Scientist: The target is a bacterial SCP2 domain-containing protein, with this sequence: MTAATRAPSAQAWADAFAEASNTDPEIQAHGKYFTCSYLLDATERSYVVEVQSGRVTNVAVDPGPLDVAYDFAIRASAETWRGFGEPVPAPMFHGIWAATFQRDMRLEGKVLVLMQNLRCITRQIELLRVVGAPV

The starting design is a 93-residue minibinder: SVELFDLAEFLENSPELSPMEAMGVALFFVREMMKERGMDPSRLEALARELLNLEYYGEYEKMRDPILQILEIIKQVDPRAAEILYRRFFGNN

Co-folded model of the target and the binder:
């Protein structure tokens, strides 16, 4: 086992997140136009999530600087992301708003793309309660 | 960096957002607009934290006052957005 590219648990997380999102009834119902890519940045671990018409088509673990391209980023400390992975998270309003105002979460890049897909992205962040934090 | 954003138009074109989802978008952009204009966002941020805590703990009867105070601040930045939000929280048919 080598840690040269990525840890096995990070890839297991990536696969579980894609599966949870791709079988979620709310995303299936509302995600027809949910097409974007975004960075989940947990400081020492990151993922690029690629979504096409409501389906997660790829989750790249810790992409290198030449391999990373995305519309927007959601950045926070690992501690904040772990809060999203709790079954009953600490005080949160639609996930990203509480973390943005009460913790260290930052929204960067093409934020309009995030807001146009807010319902589906909010639901994906809620799924962290099932699949665990992206740390 | 903050993008230029027509908040009121976005809210009008997003009727599917719940009142609190719409408020979250507004709080984010109004805070950024205040910063760009050299206005102090501290009171908005404190009210936002109070509102989010009340909602989380289910103190719904206490949310009215912080919502109204937030809307007064939003009105100074984007009065159309404030009116749209008011109707979403307190509007009748």
């Amino acid at each position: 086992m080598t840690a040269a590219t990525r840890a096995p648990s990070a890839q297991a997380w990536a696969d579980a997140f894609a599966e949870a999102s791709n079988t979620d009834p709310e995303i299936q119902a509302h995600g027809k136009y949910f097409t974007c890519s975004y960075l989940l940045d947990a400081t020492e671990r990151s993922y690029v999530v690629e979504v096409q018409s409501g389906r997660v088509t790829n989750v790249a673990v810790d992409p290198g600087p030449l391999d990373v391209a995305y519309d927007f980023a959601i950045r926070a400390s690992a501690e904040t992301w772990r809060g999203f992975g709790e079954p009953v998270p600490a005080p949160m309003f639609h996930g990203i708003w509480a973390a943005t105002f009460q913790r260290d979460m930052r929204l960067e890049g093409k934020v309009l793309v995030l807001m146009q897909n807010l319902r589906c992205i909010t639901r994906q962040i809620e799924l962290l309660r099932v699949v665990g934090a992206p740390v | 960096s903050v993008e230029l954003f027509d908040l009121a138009e976005f809210l009008e074109n997003s009727p599917e957002l719940s009142p609190m989802e719409a408020m979250g978008v507004a709080l984010f952009f109004v805070r950024e607009m205040m910063k760009e204009r050299g206005m102090d966002p501290s009171r908005l941020e404190a009210l936002a934290r109070e509102l989010l805590n009340l909602e989380y703990y289910g103190e719904y009867e206490k949310m009215r006052d912080p919502i109204l105070q937030i809307l007064e601040i939003i009105k100074q930045v984007d009065p159309r957005a404030a009116e749209i939000l008011y109707r979403r929280f307190f509007g009748n048919n």

How does it sit?

Colleague: Every structure and outcome here comes from computation, not measurement. The binder's F5, F10, V25, F28 and F29 cover a hydrophobic patch formed by target W97, L107, V111, L112 and M115. Its L27, R31, A48, R49 and L52 surround target F101, while Y56 and Y57 reach target P91.

Scientist: Take the mutations V25I, L27F and Y56L. V25 touches target W97 and M115, L27 touches F101, and Y56 rests on P91 and hydrogen-bonds to the P89 backbone. Does this variant stick better?

Colleague: No, predicted binding is worse. I25 adds target L118 and F27 stays on F101, but L56 has no hydroxyl for the hydrogen bond. That loss or the added bulk may be responsible.

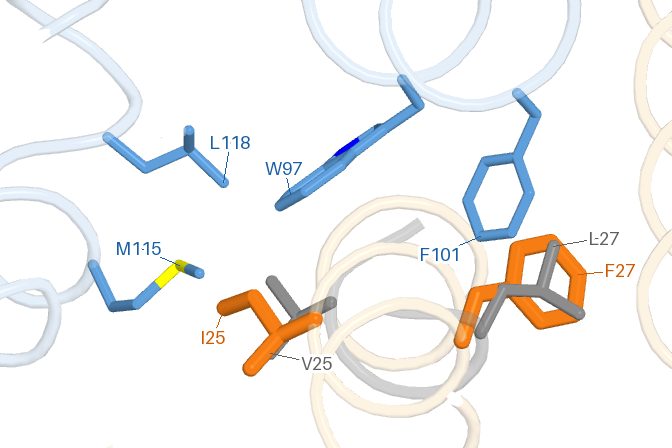
V25I and L27F near target W97, F101, M115 and L118, with old side chains gray, new ones orange and target residues blue. Each close-up shows one of several predicted models, with close polar atoms joined by dashes; some don't hold up in repeat predictions, and the text doesn't count them.

Scientist: Would Y57E, replacing a tyrosine that lies against target P91, strengthen the grip?

Colleague: Yes, the modelled grip is far stronger, and this becomes the parent sequence. E57 makes no steady contact, but binder S1 and E3 now form backbone hydrogen bonds with target G109, and V2 meets V111. That anchoring may help, though the contacts don't explain how a distant mutation produces it.

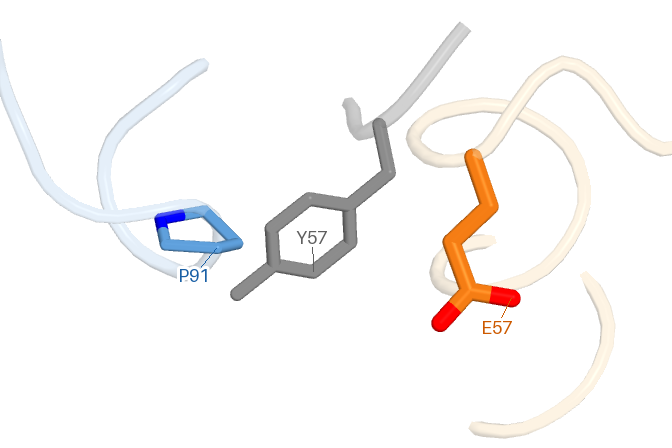
Y57E beside target P91.

Scientist: F10, in the first helix, covers target L112, M115 and Q116. Does the F10V variant lose affinity?

Colleague: Yes, a great deal of predicted affinity is lost. V10 only grazes L112 and M115, and binder F28 also leaves M115. Valine is probably too short to replace the ring.

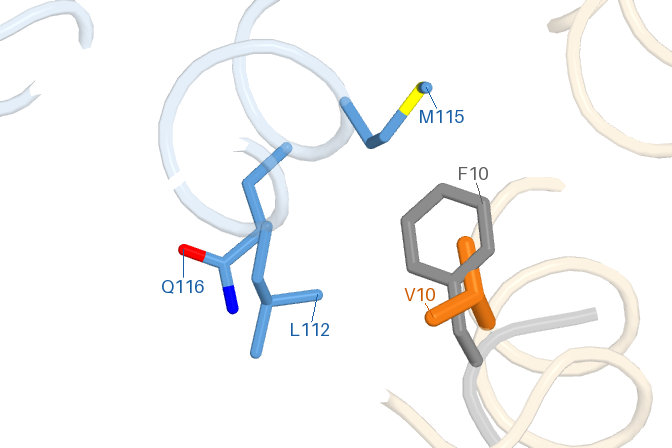
F10V with target L112, M115 and Q116.

Scientist: Do E3H, F5L and F28I damage the interface? E3 contacts target G109 and K110, F5 covers V111 and L112, and F28 lies among W97, L107, V111 and M115.

Colleague: Yes, binding likely suffers badly. H3 disengages, L5 keeps only L112, and I28 keeps only W97 and M115. Removing two rings plausibly leaves the patch underfilled, though the mutations can't be separated.

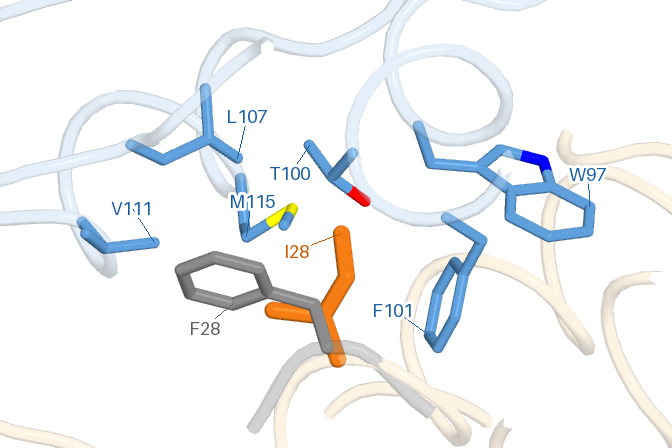
F28I among target W97, L107, V111 and M115.

Scientist: What about E3L, L27Q and A48L? E3 holds target G109 and K110, while L27 and A48 flank F101. Is binding better?

Colleague: No, it is predicted to be much worse. The N-terminal bonds to G109 vanish. Q27 still touches F101, but L48 only brushes Q102. A polar residue and a larger one may both fit poorly around that ring.

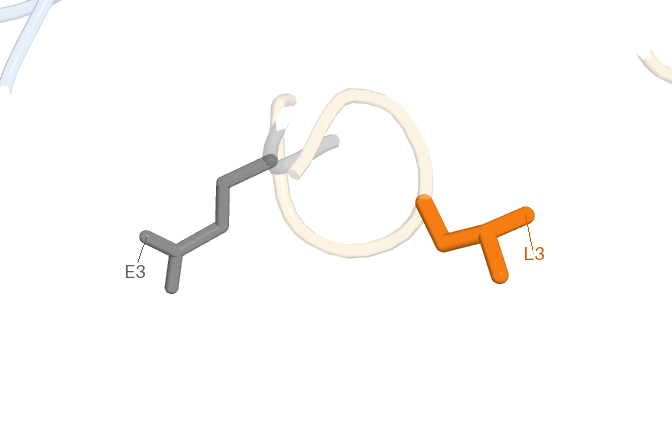
E3L, with the old binder laid onto the new pose and no target residue close enough to draw.

Scientist: Would E3V, F5L and L52Y tighten the grip? E3 and F5 span target G109 to L112, and L52 touches W97 and F101.

Colleague: No, modelled binding stays roughly where it was, and the parent sequence stands. The G109 bonds go, L5 moves to M115, and Y52 meets A98, F101 and Q102. Binder F29 also settles on V111 and M115, so new packing may offset the loosened terminus.

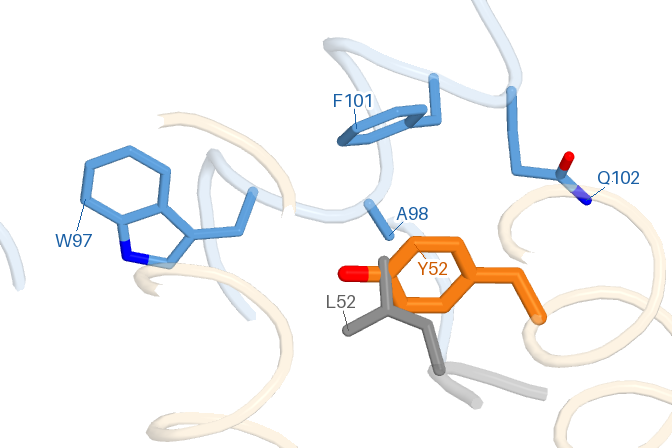
L52Y with target W97, A98, F101 and Q102.

Scientist: Do V25D, F28Y and R31Q cost affinity? V25 and F28 share target W97 and M115, and R31 lies against F101 and hydrogen-bonds to the T100 backbone.

Colleague: Yes, predicted affinity falls sharply. The model cannot place the binder reliably, so there are no contacts to read. Putting a charge and a hydroxyl into the hydrophobic center is a plausible cause.

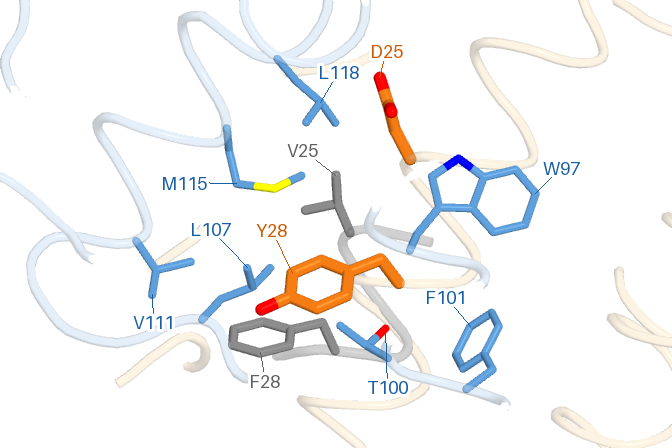
F28Y and V25D near target W97, L107, V111 and M115.

Scientist: S1 bonds to target G109, E21 skims W97 and L118, and R31 holds T100 and F101. Do S1Q, E21K and R31S harm the interface?

Colleague: Yes, binding is expected to suffer heavily. The pose shifts, with K21 touching target H94 and forming a salt bridge with E126, while Q1 and S31 make only glancing contact. The reversed charge may draw the binder out of position.

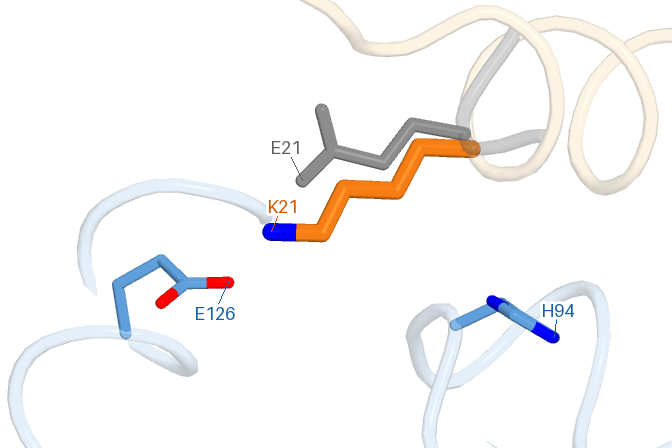
E21K near target H94 and E126, with the old binder laid onto the new pose.

Scientist: Do S1R, F10S and E45F make it stick better? The old residues contact target G109, the stretch from L112 to Q116, and F101, respectively.

Colleague: No, computed binding is far worse. R1 disengages, F45 stays on F101, and S10 keeps only M115. As with valine, shrinking position 10 probably leaves hydrophobic surface uncovered.

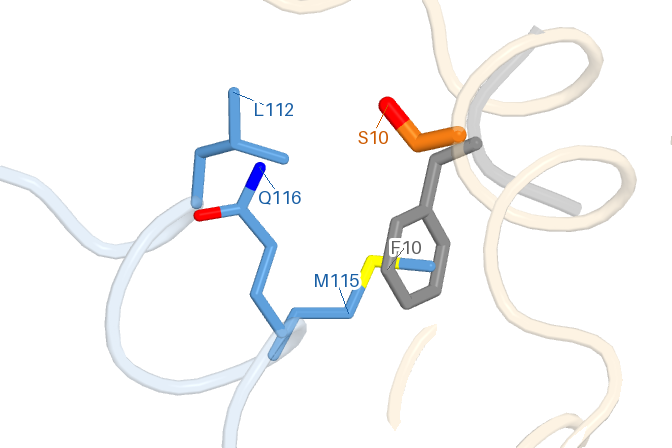
F10S with target L112, M115 and Q116.

Scientist: Would S1H, L17F and V25L strengthen the grip? S1 bonds to target G109, L17 grazes L118, and V25 meets W97 and M115.

Colleague: No, the predicted grip is much weaker. H1 and L25 keep those partners and F17 gains a firmer contact with L118, but binder F5 leaves V111 and F28 leaves M115. Extra bulk may displace the neighbors.

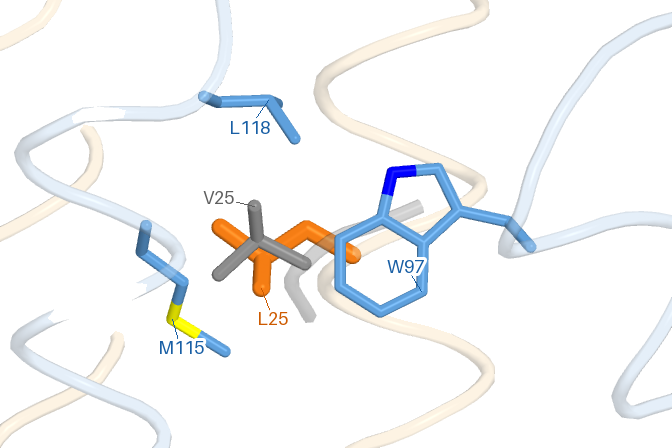
V25L with target W97, M115 and L118.

Scientist: Does R31N alone lose affinity, given the arginine's contacts with target T100 and F101?

Colleague: No, predicted affinity is preserved, and the parent sequence is unchanged. N31 keeps F101 without the T100 hydrogen bond, while binder M20 and E55 pick up target F93. That bond appears dispensable.

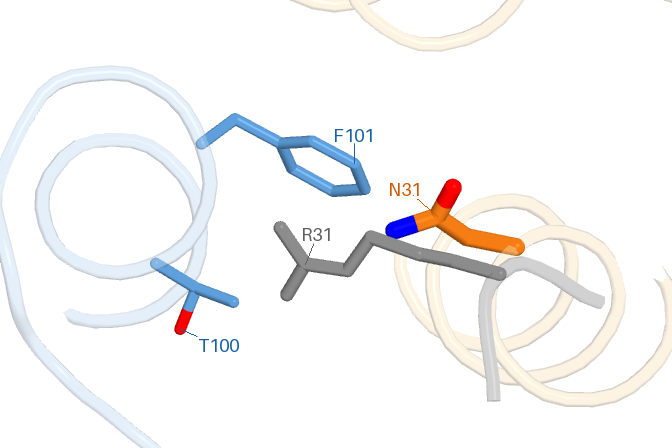
R31N beside target T100 and F101.

Scientist: Do V25A, F28W and N53E damage the interface? V25 and F28 sit on the target's W97 and M115, and N53 hydrogen-bonds to Q102.

Colleague: No, binding likely holds, without improving on the parent sequence. A25 keeps its partners, W28 keeps those of the phenylalanine and adds T100, and E53 lets go. The smaller residue at 25 may make room for tryptophan.

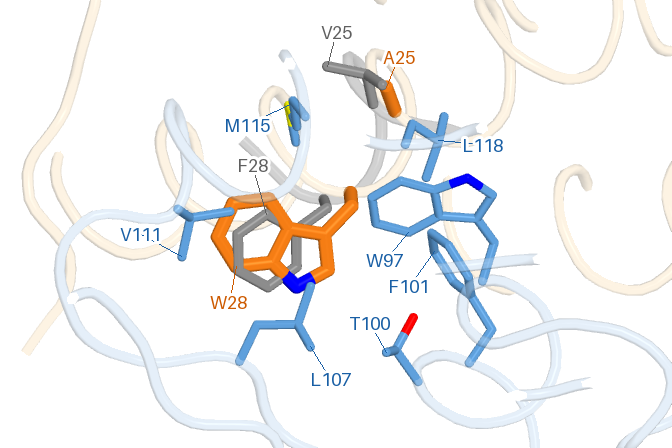
F28W and V25A near target W97, T100, L107, V111 and M115.

Scientist: S1 bonds to target G109, V2 touches V111, and G24 just reaches W97. Do S1N, V2N and G24N improve binding?

Colleague: No, the prediction is far worse. N24 lies against W97, but the terminus loses G109, K110 and V111. Asparagine is probably a poor substitute for valine on that hydrophobic surface, though any of the three could contribute.

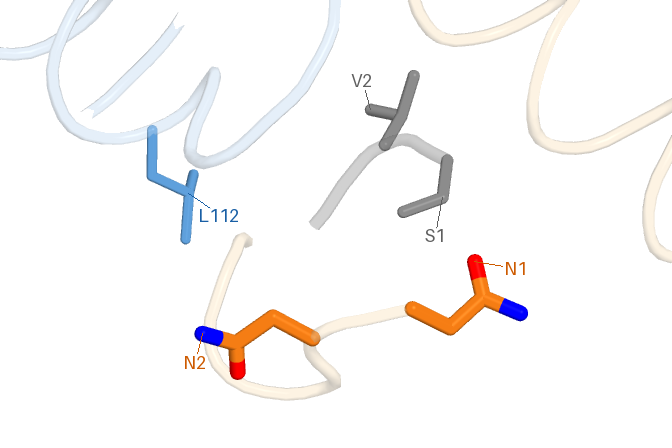
V2N and S1N near target L112, with the old binder laid onto the new pose.

Scientist: Would F10E, V25L and A48G firm up the grip? F10 and V25 share target M115, and A48 touches F101.

Colleague: No, the modelled grip weakens greatly. E10 still reaches L112 and M115, but puts a charge against nonpolar side chains. L25 keeps its contacts and G48 nearly loses F101. The missing ring at 10 is a likely contributor.

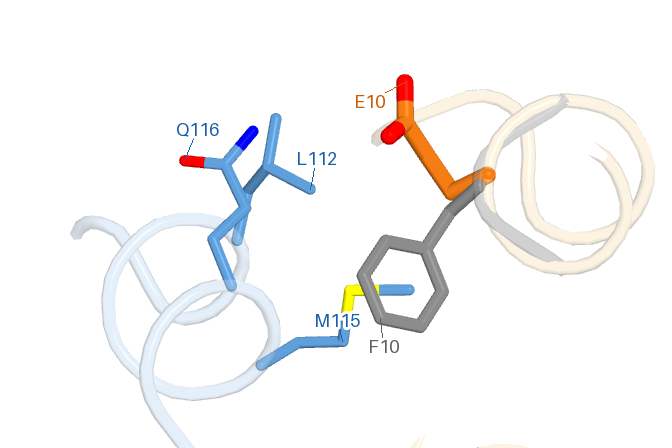
F10E with target L112, M115 and Q116.

Scientist: Does V2T, changing the valine on target V111, lose affinity?

Colleague: Yes, predicted affinity drops. T2 makes no steady contact, and binder S1 and E3 both release G109. Threonine has valine's shape with a hydroxyl replacing a methyl, which suggests that a hydrophobic contact helps pin the terminus.

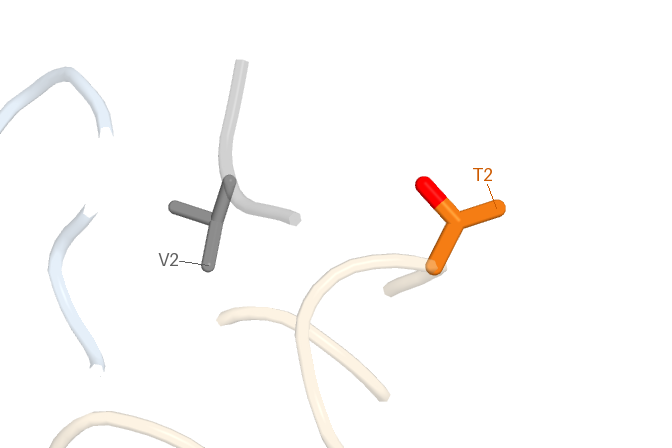
V2T, with the old binder laid onto the new pose and no target residue near enough to show.

Scientist: L4, F29 and E57 have no steady target contacts in the parent sequence. Do L4F, F29M and E57Y harm the interface?

Colleague: No, they likely benefit binding, and this variant becomes the parent sequence. F4 makes no steady contact, M29 meets target V111, and the restored Y57 returns to P91. Flexible methionine may fit better beside V111, but its effect isn't isolated. Evidently tyrosine at 57 can suit this interface too.

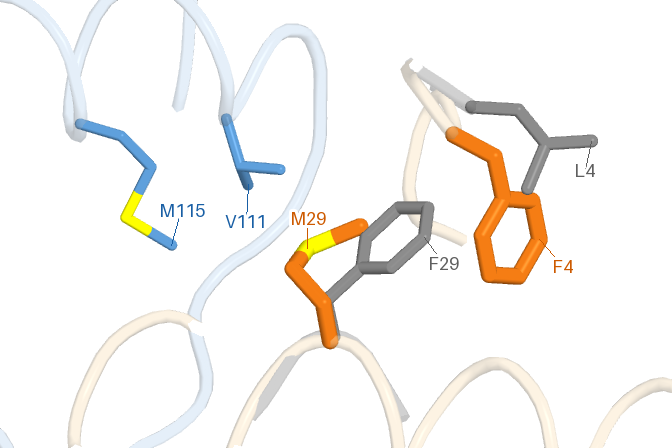
F29M and L4F near target V111 and M115.

Scientist: Now F5 covers target V111, L112 and M115, E16 bonds to R119 through its backbone, and E21 forms a salt bridge with R119. Do F5Q, E16P and E21M help it stick?

Colleague: No, computed binding is much worse. Q5 and P16 disengage, and M21 touches L118 and R119 but cannot pair charges. Losing hydrophobic cover and both polar links probably adds up.

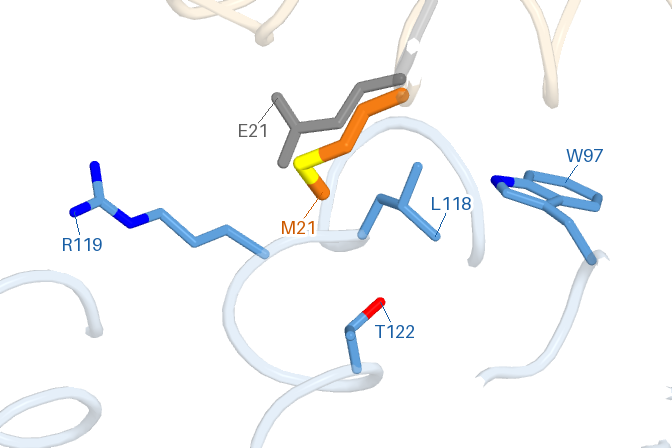
E21M near target W97, L118, R119 and T122.

Scientist: Would F5P, F28W and L52F strengthen the grip? F5 and F28 share target V111 and M115, and L52 touches W97 and F101.

Colleague: No, it is predicted to weaken greatly. W28 keeps its partners and F52 adds A98, but P5 retains only L112. Earlier variants tolerated W28 and an aromatic at 52, so proline is the main suspect, although the two larger rings might also crowd the site together.

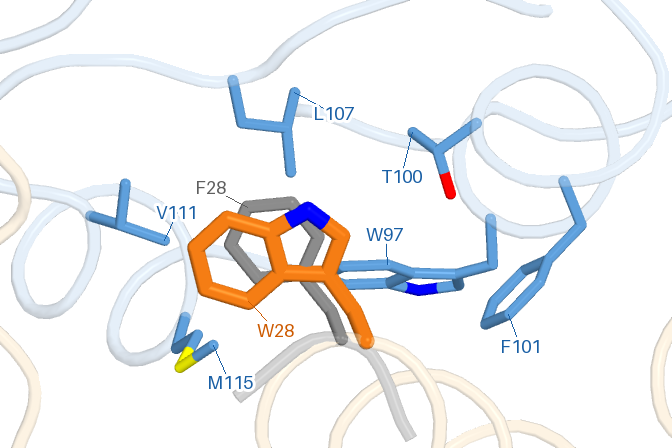
F28W among target W97, T100, L107, V111 and M115.

Scientist: G24 makes only slight contact with target W97. Does G24W lose affinity?

Colleague: No, modelled affinity is about the same, so the parent sequence stays. W24 meets W97 and F101, but binder V25 leaves W97 and L52 leaves F101. The ring seems to trade one set of contacts for another.

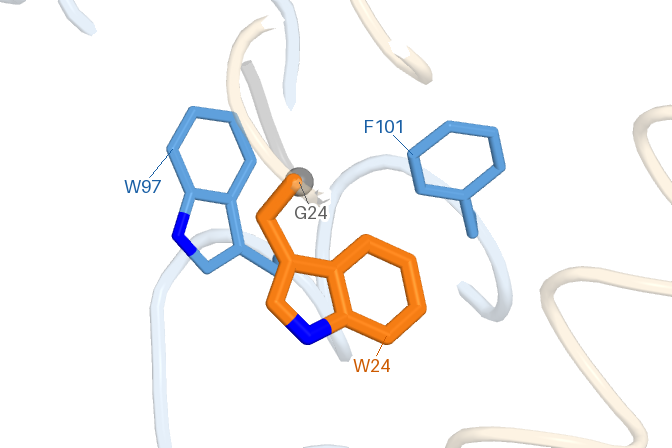
G24W with target W97 and F101.

Scientist: Which design comes out best overall?

Colleague: The one with L4F and F29M, its only differences from the start now that Y57 is restored. It is predicted to bind far better than the start, with a confidently modelled interface: SVEFFDLAEFLENSPELSPMEAMGVALFMVREMMKERGMDPSRLEALARELLNLEYYGEYEKMRDPILQILEIIKQVDPRAAEILYRRFFGNN

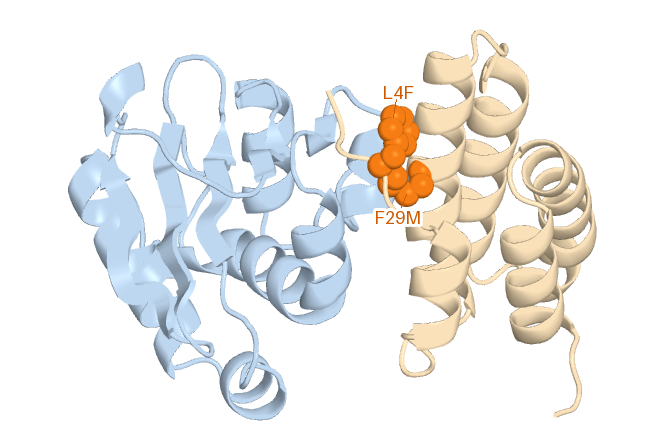
The final complex, target pale blue and binder pale orange, with the side chains changed by L4F and F29M as orange spheres.

Scientist: So what does this target want from a binder?

Colleague: The predictions favor hydrophobic cover over target W97, V111, L112 and M115. That means phenylalanine at binder position 10, an aromatic at 28, a small nonpolar residue at 25 and a sizeable one at 5, with methionine at 29 in the best design. Valine at 2 appears to help the N-terminal backbone pair with target G109. Around target F101, the best design keeps L27, A48 and L52, and its E21 pairs with target R119. Positions 24 and 31 allow some change.

The predictions disfavor shrinking position 10 or making position 2 polar. With less certainty, because the mutations came in groups, they also argue against bulk or charge at 25, proline or a polar residue at 5, and lysine at 21.